The binder, an antibody Fv, covered a largely helical surface on the carrier domain of L-2-aminoadipate reductase large subunit from Candida glabrata. This surface combined exposed hydrophobic side chains, lysines and loops with accessible backbone.

Target sequence: SEFNQQEREIRDLWLECLPTKPTSISPEDSFFDLGGHSILATKMIFTVKKQLNVELPLGTIFKYPTIKAFAAEVSRLK

Starting Fv: VH: EVKLVESGGGLVAPGGSLKLSCAASGFTISKNYLSWVRQTPEKRLEWVAYILNEGDFRYYPDTVKGRFTISRDNAKNTLYLQMSSLKSEDTAIYYCIRDYSYFDYWGQGTTLTVSS VL: DVLMTQTPLSLPVSLGDQASISCRSSQTLRYTKNNNALEWYLQKPGQSPKLLIYRATNRASGVPDRFSGSGSGTDFTLKISRVEAEDLGVYYCFQRWDINLTFGGGTKLEIK

Predicted structure:
Amino acid sequence: SEFNQQEREIRDLWLECLPTKPTSISPEDSFFDLGGHSILATKMIFTVKKQLNVELPLGTIFKYPTIKAFAAEVSRLK
Amino acid sequence: EVKLVESGGGLVAPGGSLKLSCAASGFTISKNYLSWVRQTPEKRLEWVAYILNEGDFRYYPDTVKGRFTISRDNAKNTLYLQMSSLKSEDTAIYYCIRDYSYFDYWGQGTTLTVSS
Amino acid sequence: DVLMTQTPLSLPVSLGDQASISCRSSQTLRYTKNNNALEWYLQKPGQSPKLLIYRATNRASGVPDRFSGSGSGTDFTLKISRVEAEDLGVYYCFQRWDINLTFGGGTKLEIK
């Protein structure tokens, strides 16, 4: 699967947060299927604010749980 | 060999303060999330603090928020728990825990007793 | 906060028996089909707790296959197919669905 630029940024941040390195990752993969949970979701929102200067509600990852959907929401709020 | 060794427990009067330490060996804490969990005299387990690998995120339950501070010194490979305004319900064995998706290693614990 | 209710509180068994321990949460722990944020820990007498099961069904490294976890959503079960002496102790379920992490009250597995 191909990632656009925003999706690659989100992918790299997710890989930094996730507890284990998945064997493969695609824009359609869910944060929670990759081993995410509430503490990691909170870290992800904090990391996006610090590294991409985009403030997201803490619930964003639950509403937009895939790299593709999450990245689109980040792009919308830039 | 992974080891987590807690220290600093003791007897403290209500309202007092105490700082717990946890020395890690056999792994580098800088790549790990860390937590403190306590076990009450009734054998209940209660999570009390969580800290991420850079120390940039700390989280606490309401029962200890504002009174307890978790911190880490990655250069010394050591985790800390600063406790203040101690209450009798804080009496427990305090475990230092390595957390990477789950609590995969628990120390032996150090005992805090809060009693007049 | 997510309330974790374990039953029974005490489970007397004979060695070689099957044992079954229940954990029920006050809300769903299911993130996805394959990720229920539920763990099981065993505290043997005189020891610190040790991880048995993560994500409801996955055995931690070194845990014998006589231990199995099942369930989804709000109802979870830990089974021991043939109880051995080293299995005695207190079993705790634990949730990490909510950021306010909580444990069940424990189930003591003991010899009749």
């Amino acid at each position: 699967s191909e990632f656009n630029q925003q999706e690659r940024e989100i992918r790299d941040l997710w890989l930094e947060c996730l507890p284990t390195k998945p064997t493969s990752i695609s824009p359609e993969d869910s944060f929670f299927d990759l081993g995410g949970h509430s503490i990691l979701a909170t870290k992800m929102i904090f990391t996006v604010k610090k590294q991409l200067n985009v403030e997201l509600p803490l619930g964003t990852i639950f509403k937009y749980p895939t790299i593709k959907a999450f990245a689109a929401e980040v792009s919308r709020l830039k | 060999e992974v080891k987590l060794v807690e220290s600093g427990g003791g007897l403290v009067a209500p309202g007092g303060s105490l700082k717990l330490s946890c020395a890690a060996s056999g792994f580098t804490i800088s790549k790990n999330y860390l937590s403190w969990v306590r076990q009450t005299p009734e054998k209940r387990l209660e999570w009390v603090a969580y800290i991420l690998n850079e120390g940039d995120f700390r989280y606490y339950p309401d029962t200890v928020k504002g009174r307890f501070t978790i911190s880490r010194d990655n250069a010394k490979n050591t985790l800390y728990l600063q406790m203040s305004s101690l209450k009798s319900e804080d009496t427990a064995i305090y475990y230092c825990i390595r957390d990477y998706s789950y609590f995969d290693y628990w120390g032996q614990g150090t005992t805090l007793t809060v009693s007049s | 906060d997510v309330l974790m209710t374990q039953t029974p509180l005490s489970l007397p068994v004979s060695l070689g028996d099957q044992a079954s321990i229940s954990c029920r949460s006050s809300q769903t722990l299911r993130y996805t089909k394959n990720n229920n944020a539920l763990e099981w820990y065993l505290q043997k007498p005189g020891q610190s707790p040790k991880l048995l099961i993560y994500r409801a069904t996955n055995r931690a490294s070194g845990v014998p296959d006589r231990f199995s976890g099942s369930g989804s959503g709000t109802d979870f079960t830990l089974k021991i197919s043939r109880v051995e002496a080293e299995d005695l102790g207190v079993y705790y379920c634990f949730q990490r669905w909510d950021i306010n992490l909580t444990f069940g009250g424990g189930t003591k597995l003991e010899i009749k």

Binder residues are labelled HC (heavy chain) or LC (light chain) and numbered sequentially along each chain; unlabelled residues belong to the target. Initially, the HC lay against P19 and the helix bearing I39, L40, T42, K43 and F46, while the LC covered F32, D33, H37, S38 and F62. All structures and binding effects described here are computed predictions, not laboratory observations.

## Mutant 1: HC 50 and LC 32

Changing Y to G at HC position 50 and T to V at LC position 32 reduced predicted binding. HC Y50 had packed against I39, while LC T32 had touched F32 and hydrogen-bonded to D33. Glycine lacks a side chain and valine a hydroxyl, so either loss could have mattered, but the mutant could not be placed reliably on the target.

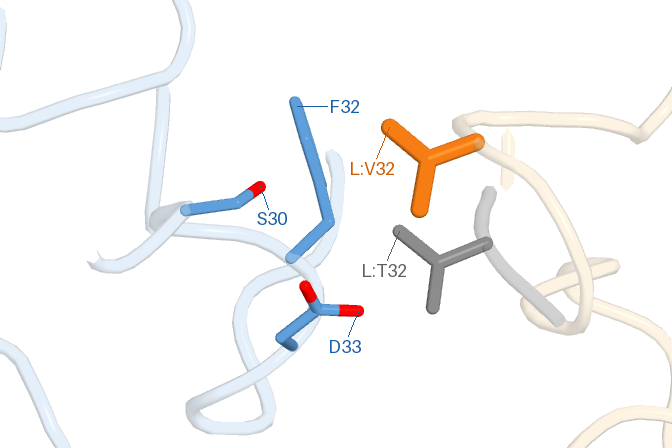
LC T to V at position 32 beside S30, F32 and D33, with the old side chain gray, the new one orange and target residues blue. Dashes in these pictures mark polar contacts in a single prediction; the text counts only contacts that most of the models share.

## Mutant 2: HC 100

Y to K at HC position 100 scored above the starting design. The tyrosine had packed on P19 and hydrogen-bonded to its backbone, whereas lysine only grazed P19 and T20. Elsewhere, HC L52 and HC Y59 reached I39, and HC F57 shifted from T42 to F46. The benefit may therefore have come from resettling of the interface. The mutation was kept.

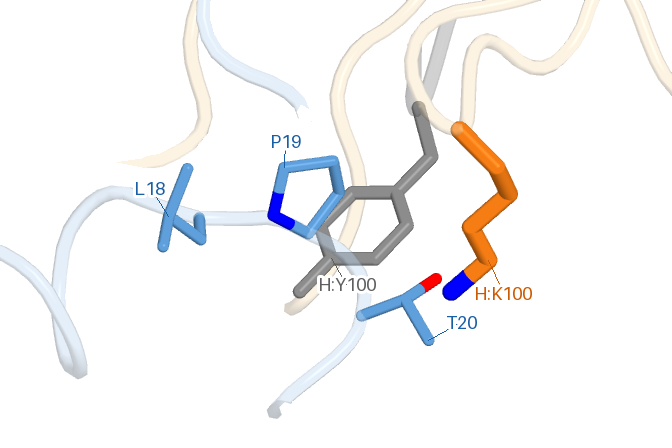
HC Y to K at position 100, near L18, P19 and T20.

## Mutant 3: LC 96

With R to L at LC position 96, the predicted effect was negative. Leucine preserved the packing on H37 and backbone bonding to S38, but LC N35 lost its hydrogen bond to G36 and LC T32 its packing on D33. Arginine may have helped support the neighboring loop.

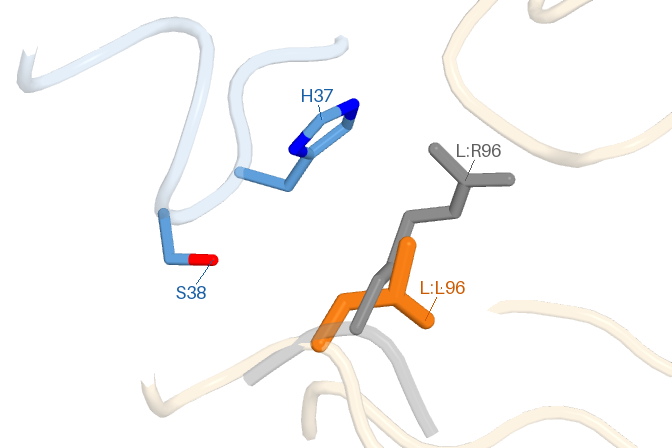
LC R to L at position 96, with H37 and S38.

## Mutant 4: LC 34 and 99

N to T at LC position 34, together with I to Y at LC position 99, left predicted binding essentially unchanged. Either residue at LC 34 merely brushed D33. LC I99 had packed on I39 and bonded to S38 through its backbone, while tyrosine made only glancing contacts. These losses carried no evident net cost, and neither mutation was adopted.

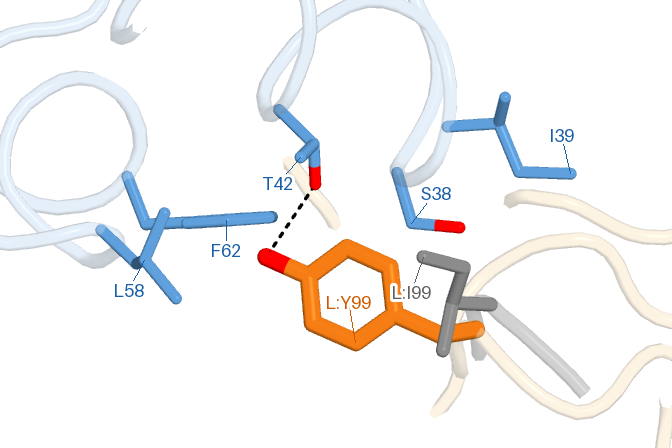
LC I to Y at position 99, among S38, I39, T42, L58 and F62.

## Mutant 5: LC 55 and 98

The mutant with R to K at LC position 55 and D to S at LC position 98 scored below the best design so far. LC 55 remained peripheral, and LC S98 retained the backbone bond to S38. HC S101 lost its hydrogen bond to G35, but the mutated residues' own contacts offered little explanation.

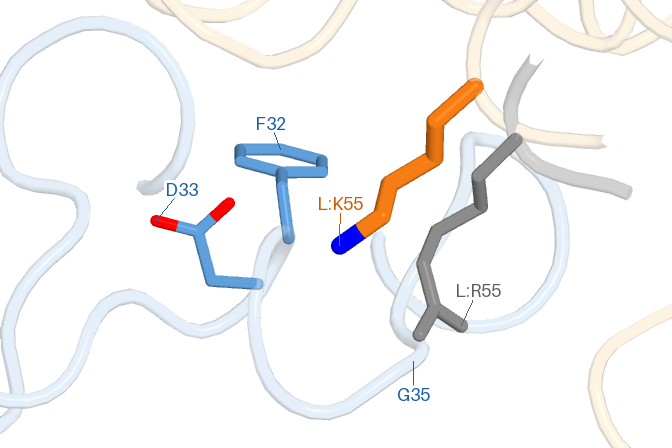
LC R to K at position 55, near F32, D33 and G35.

## Mutant 6: LC 31 and 97

Predicted binding improved with Y to F at LC position 31 and W to F at LC position 97. LC F31 still packed against F32, H37 and F62, although the tyrosine's hydrogen bond to S38 was gone. LC F97 kept its backbone bond to S38, while its neighbors lost theirs. Phenylalanine plausibly suited the aromatic patch, but the mutations were not tested separately. Both were carried forward.

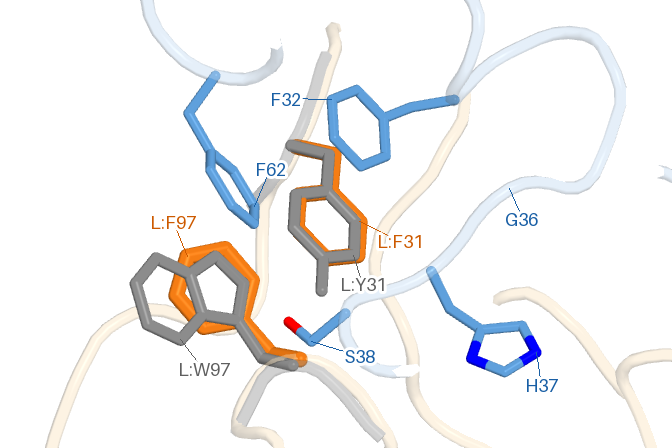
LC Y to F at position 31 and W to F at position 97, with F32, G36, H37, S38 and F62.

## Mutant 7: HC 52 and 57

L to F at HC position 52 and F to D at HC position 57 had a positive predicted effect. HC F52 added L40 to leucine's contacts with I39 and K43. HC D57 gave up packing on F46 but formed a salt bridge with K43, as did HC D56, while HC Y33 and HC N53 lost their hydrogen bonds to that lysine. Fuller packing and charge pairing could both have contributed. This became the best design so far.

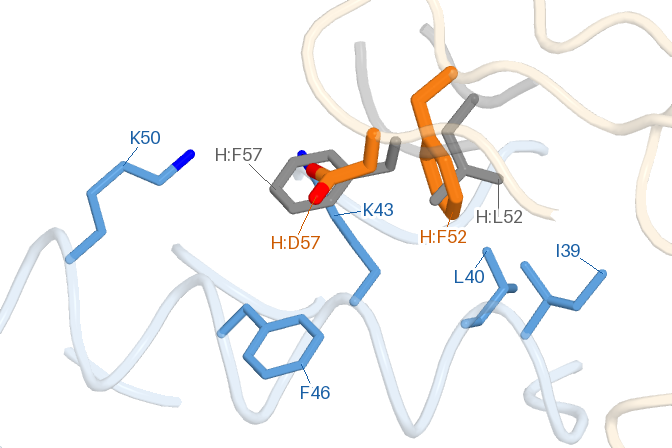
HC L to F at position 52 and F to D at position 57, facing I39, L40, K43, F46 and K50.

## Mutant 8: HC 54

E to D at HC position 54 reduced predicted binding. Glutamate had made no persistent contact. Aspartate formed a salt bridge with K43, but HC D56 lost its own, suggesting that the acids competed for the same lysine.

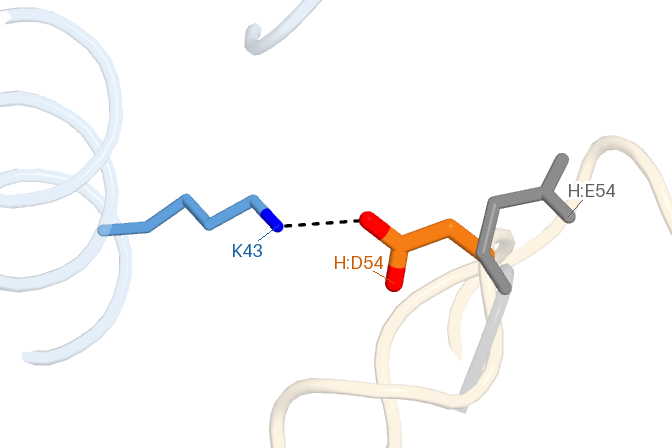
HC E to D at position 54, beside K43.

## Mutant 9: HC 101

For S to D at HC position 101, the predicted effect was strongly negative. Serine's hydrogen bond to the G35 backbone gave way to one with T20, and the salt bridge between HC D56 and K43 disappeared. A larger, charged group probably fitted poorly where the small hydroxyl had sat.

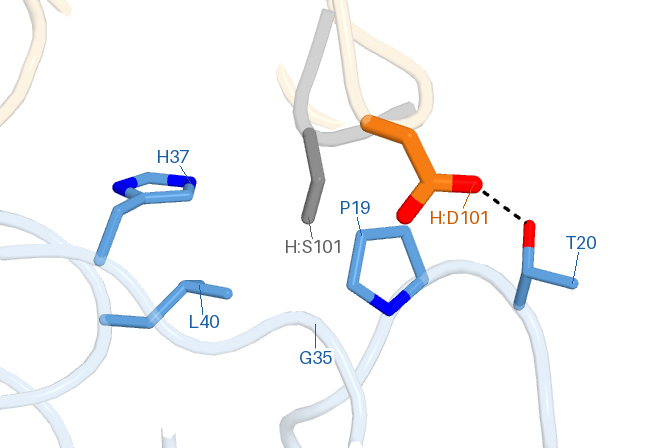
HC S to D at position 101, with P19, T20, G35, H37 and L40.

## Mutant 10: HC 50 and LC 101

Combining Y to T at HC position 50 with L to W at LC position 101 greatly reduced predicted binding. Both original residues had packed on I39. Threonine lost steady contact, whereas tryptophan kept I39, reached H37 and hydrogen-bonded to S38. LC R96 also lost its hydrogen bond to H37. A gap on one side or crowding on the other could have been responsible.

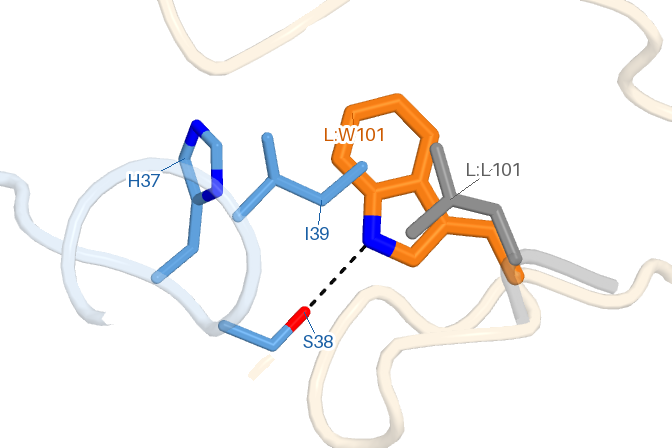
LC L to W at position 101, against H37, S38 and I39.

## Mutant 11: HC 52

F to Y at HC position 52 scored below the best design so far. Tyrosine retained K43 but lost I39 and L40, and HC D56 no longer paired with K43. The added hydroxyl was probably ill suited to this hydrophobic spot.

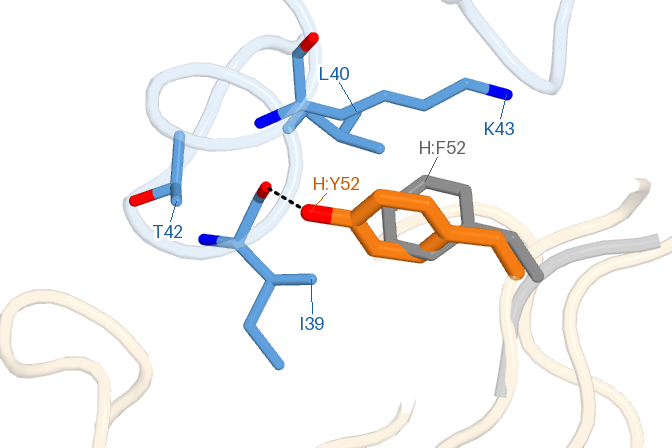
HC F to Y at position 52, with I39, L40, T42 and K43.

## Mutant 12: HC 100 and LC 31

Predicted binding fell with K to D at HC position 100 and F to R at LC position 31. Aspartate packed on P19, which lysine had only grazed. Arginine kept F32 and F62 but lost H37, and nearby LC hydrogen bonds to D33 and G36 vanished. Placing a charge on the aromatic patch may have hurt, although the HC charge reversal could also have mattered.

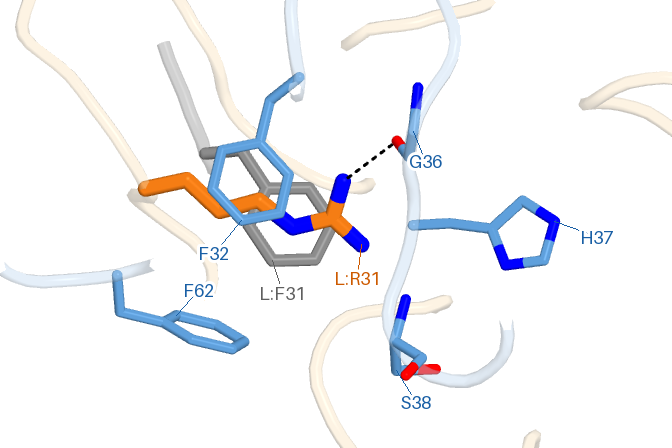
LC F to R at position 31, near F32, G36, H37, S38 and F62.

## Mutant 13: HC 52 and LC 35

F to L at HC position 52, paired with N to I at LC position 35, had a negative predicted effect. Leucine packed only on K43, losing I39 and L40. Isoleucine touched F32 and D33 but could not reproduce asparagine's hydrogen bonds to the F32 and G36 backbone. Either loss might explain the decline.

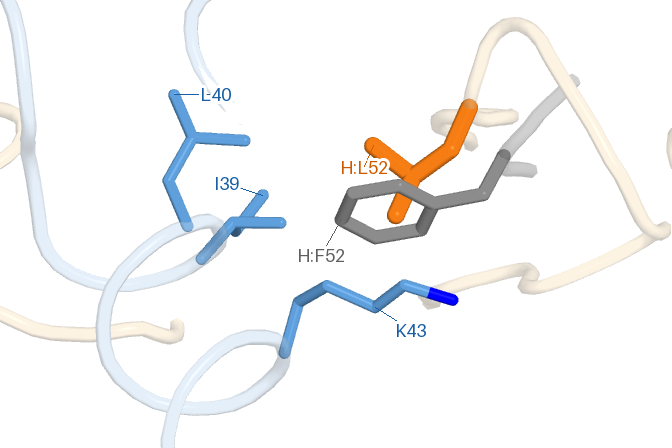
HC F to L at position 52, with I39, L40 and K43.

## Mutant 14: HC 99

D to E at HC position 99 scored far below the best design so far. Aspartate had scarcely touched P19 and H37, and glutamate made no lasting contact. However, HC S101 lost its bond to G35, and LC R96 its bond to H37. The shorter acid may have organized the binding loops, a role that direct contacts would not reveal.

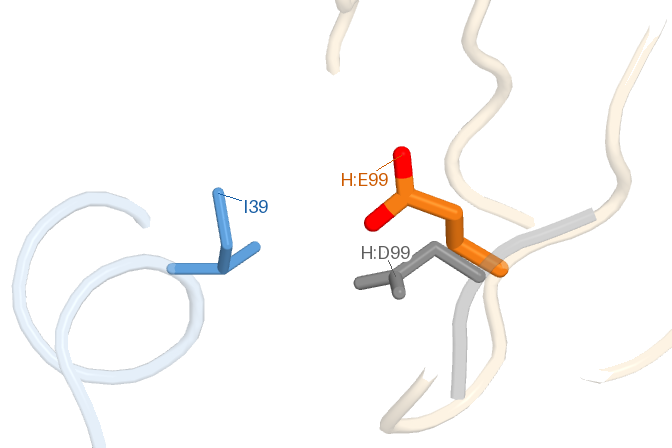
HC D to E at position 99 near I39, with the old binder superimposed on the new pose.

## Mutant 15: HC 52

Predicted binding was reduced by F to M at HC position 52. Like tyrosine and leucine in the preceding mutants, methionine held K43 but lost I39 and L40. Hydrophobicity alone thus seemed insufficient, and the shape of the phenyl ring probably mattered.

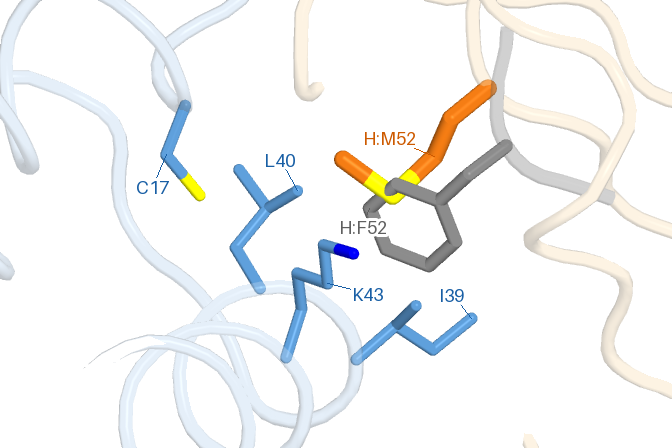
HC F to M at position 52, with C17, I39, L40 and K43.

## Mutant 16: HC 50 and LC 96

The predicted effect of Y to I at HC position 50 with R to Y at LC position 96 was strongly negative. HC Y50 had packed on I39, and LC R96 had both packed and hydrogen-bonded with H37 while its backbone held S38. No dependable binding geometry emerged, so the new contacts and each mutation's share remained unknown.

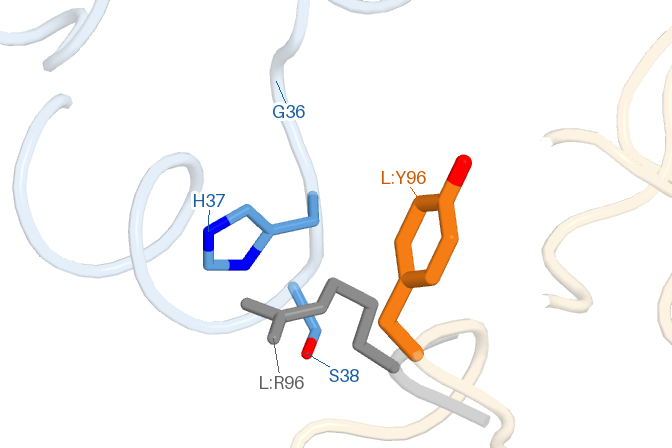
LC R to Y at position 96 near G36, H37 and S38, with the mutant superimposed on the earlier design's pose.

## Mutant 17: LC 32

T to K at LC position 32 sharply reduced predicted binding. Threonine had hydrogen-bonded to D33; lysine formed a salt bridge with it and also reached S30. Meanwhile, LC N35 lost its bond to G36 and gained one to D33. The long side chain may have disturbed the loop, though the contacts did not explain so large a drop.

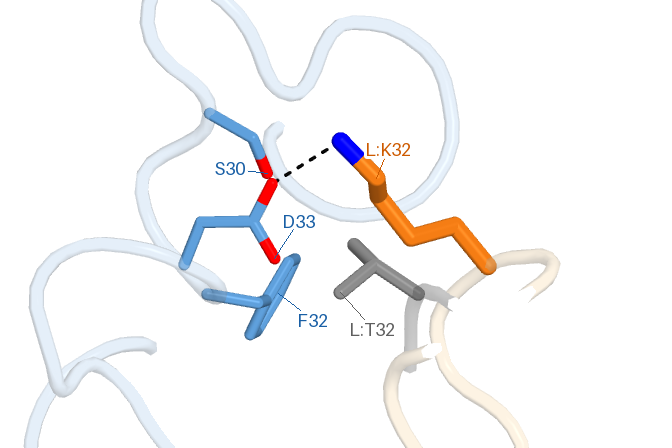
LC T to K at position 32, beside S30, F32 and D33.

## What the predictions favored

Mutant 7 was the best design overall and scored far above the start, with moderate confidence in its modelled interface. It carried Y to K at HC position 100, L to F at HC 52, F to D at HC 57, Y to F at LC 31 and W to F at LC 97.

Final Fv: VH: EVKLVESGGGLVAPGGSLKLSCAASGFTISKNYLSWVRQTPEKRLEWVAYIFNEGDDRYYPDTVKGRFTISRDNAKNTLYLQMSSLKSEDTAIYYCIRDKSYFDYWGQGTTLTVSS VL: DVLMTQTPLSLPVSLGDQASISCRSSQTLRFTKNNNALEWYLQKPGQSPKLLIYRATNRASGVPDRFSGSGSGTDFTLKISRVEAEDLGVYYCFQRFDINLTFGGGTKLEIK

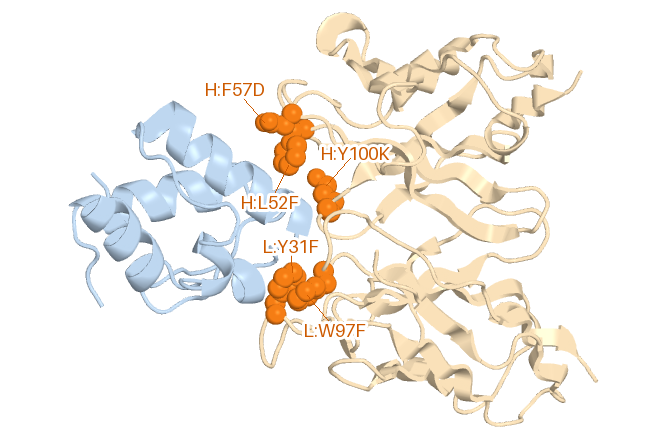
The final complex, with the target pale blue, the binder pale orange and side chains differing from the start as orange spheres.

The predictions favored hydrophobic cover for I39 and L40, especially phenylalanine at HC 52, supported by HC Y33, HC Y50, HC Y59 and LC L101. Every mutant lacking HC Y50 scored lower, though each carried a second mutation. At HC 100, lysine was preferred to tyrosine despite making less contact. In the best design, aspartates at HC 56 and 57 paired with K43, the former also with K50, and LC F31 covered F32, H37 and F62.

Around D33 to S38, the models favored compact polar residues (HC D99, HC S101, LC T32 and probably LC N35), together with LC R96 against H37. They disfavored a hydroxyl or flexible chain at HC 52, a competing aspartate at HC 54, and longer side chains at HC 99, HC 101 or LC 32, even when these formed a new hydrogen bond or salt bridge.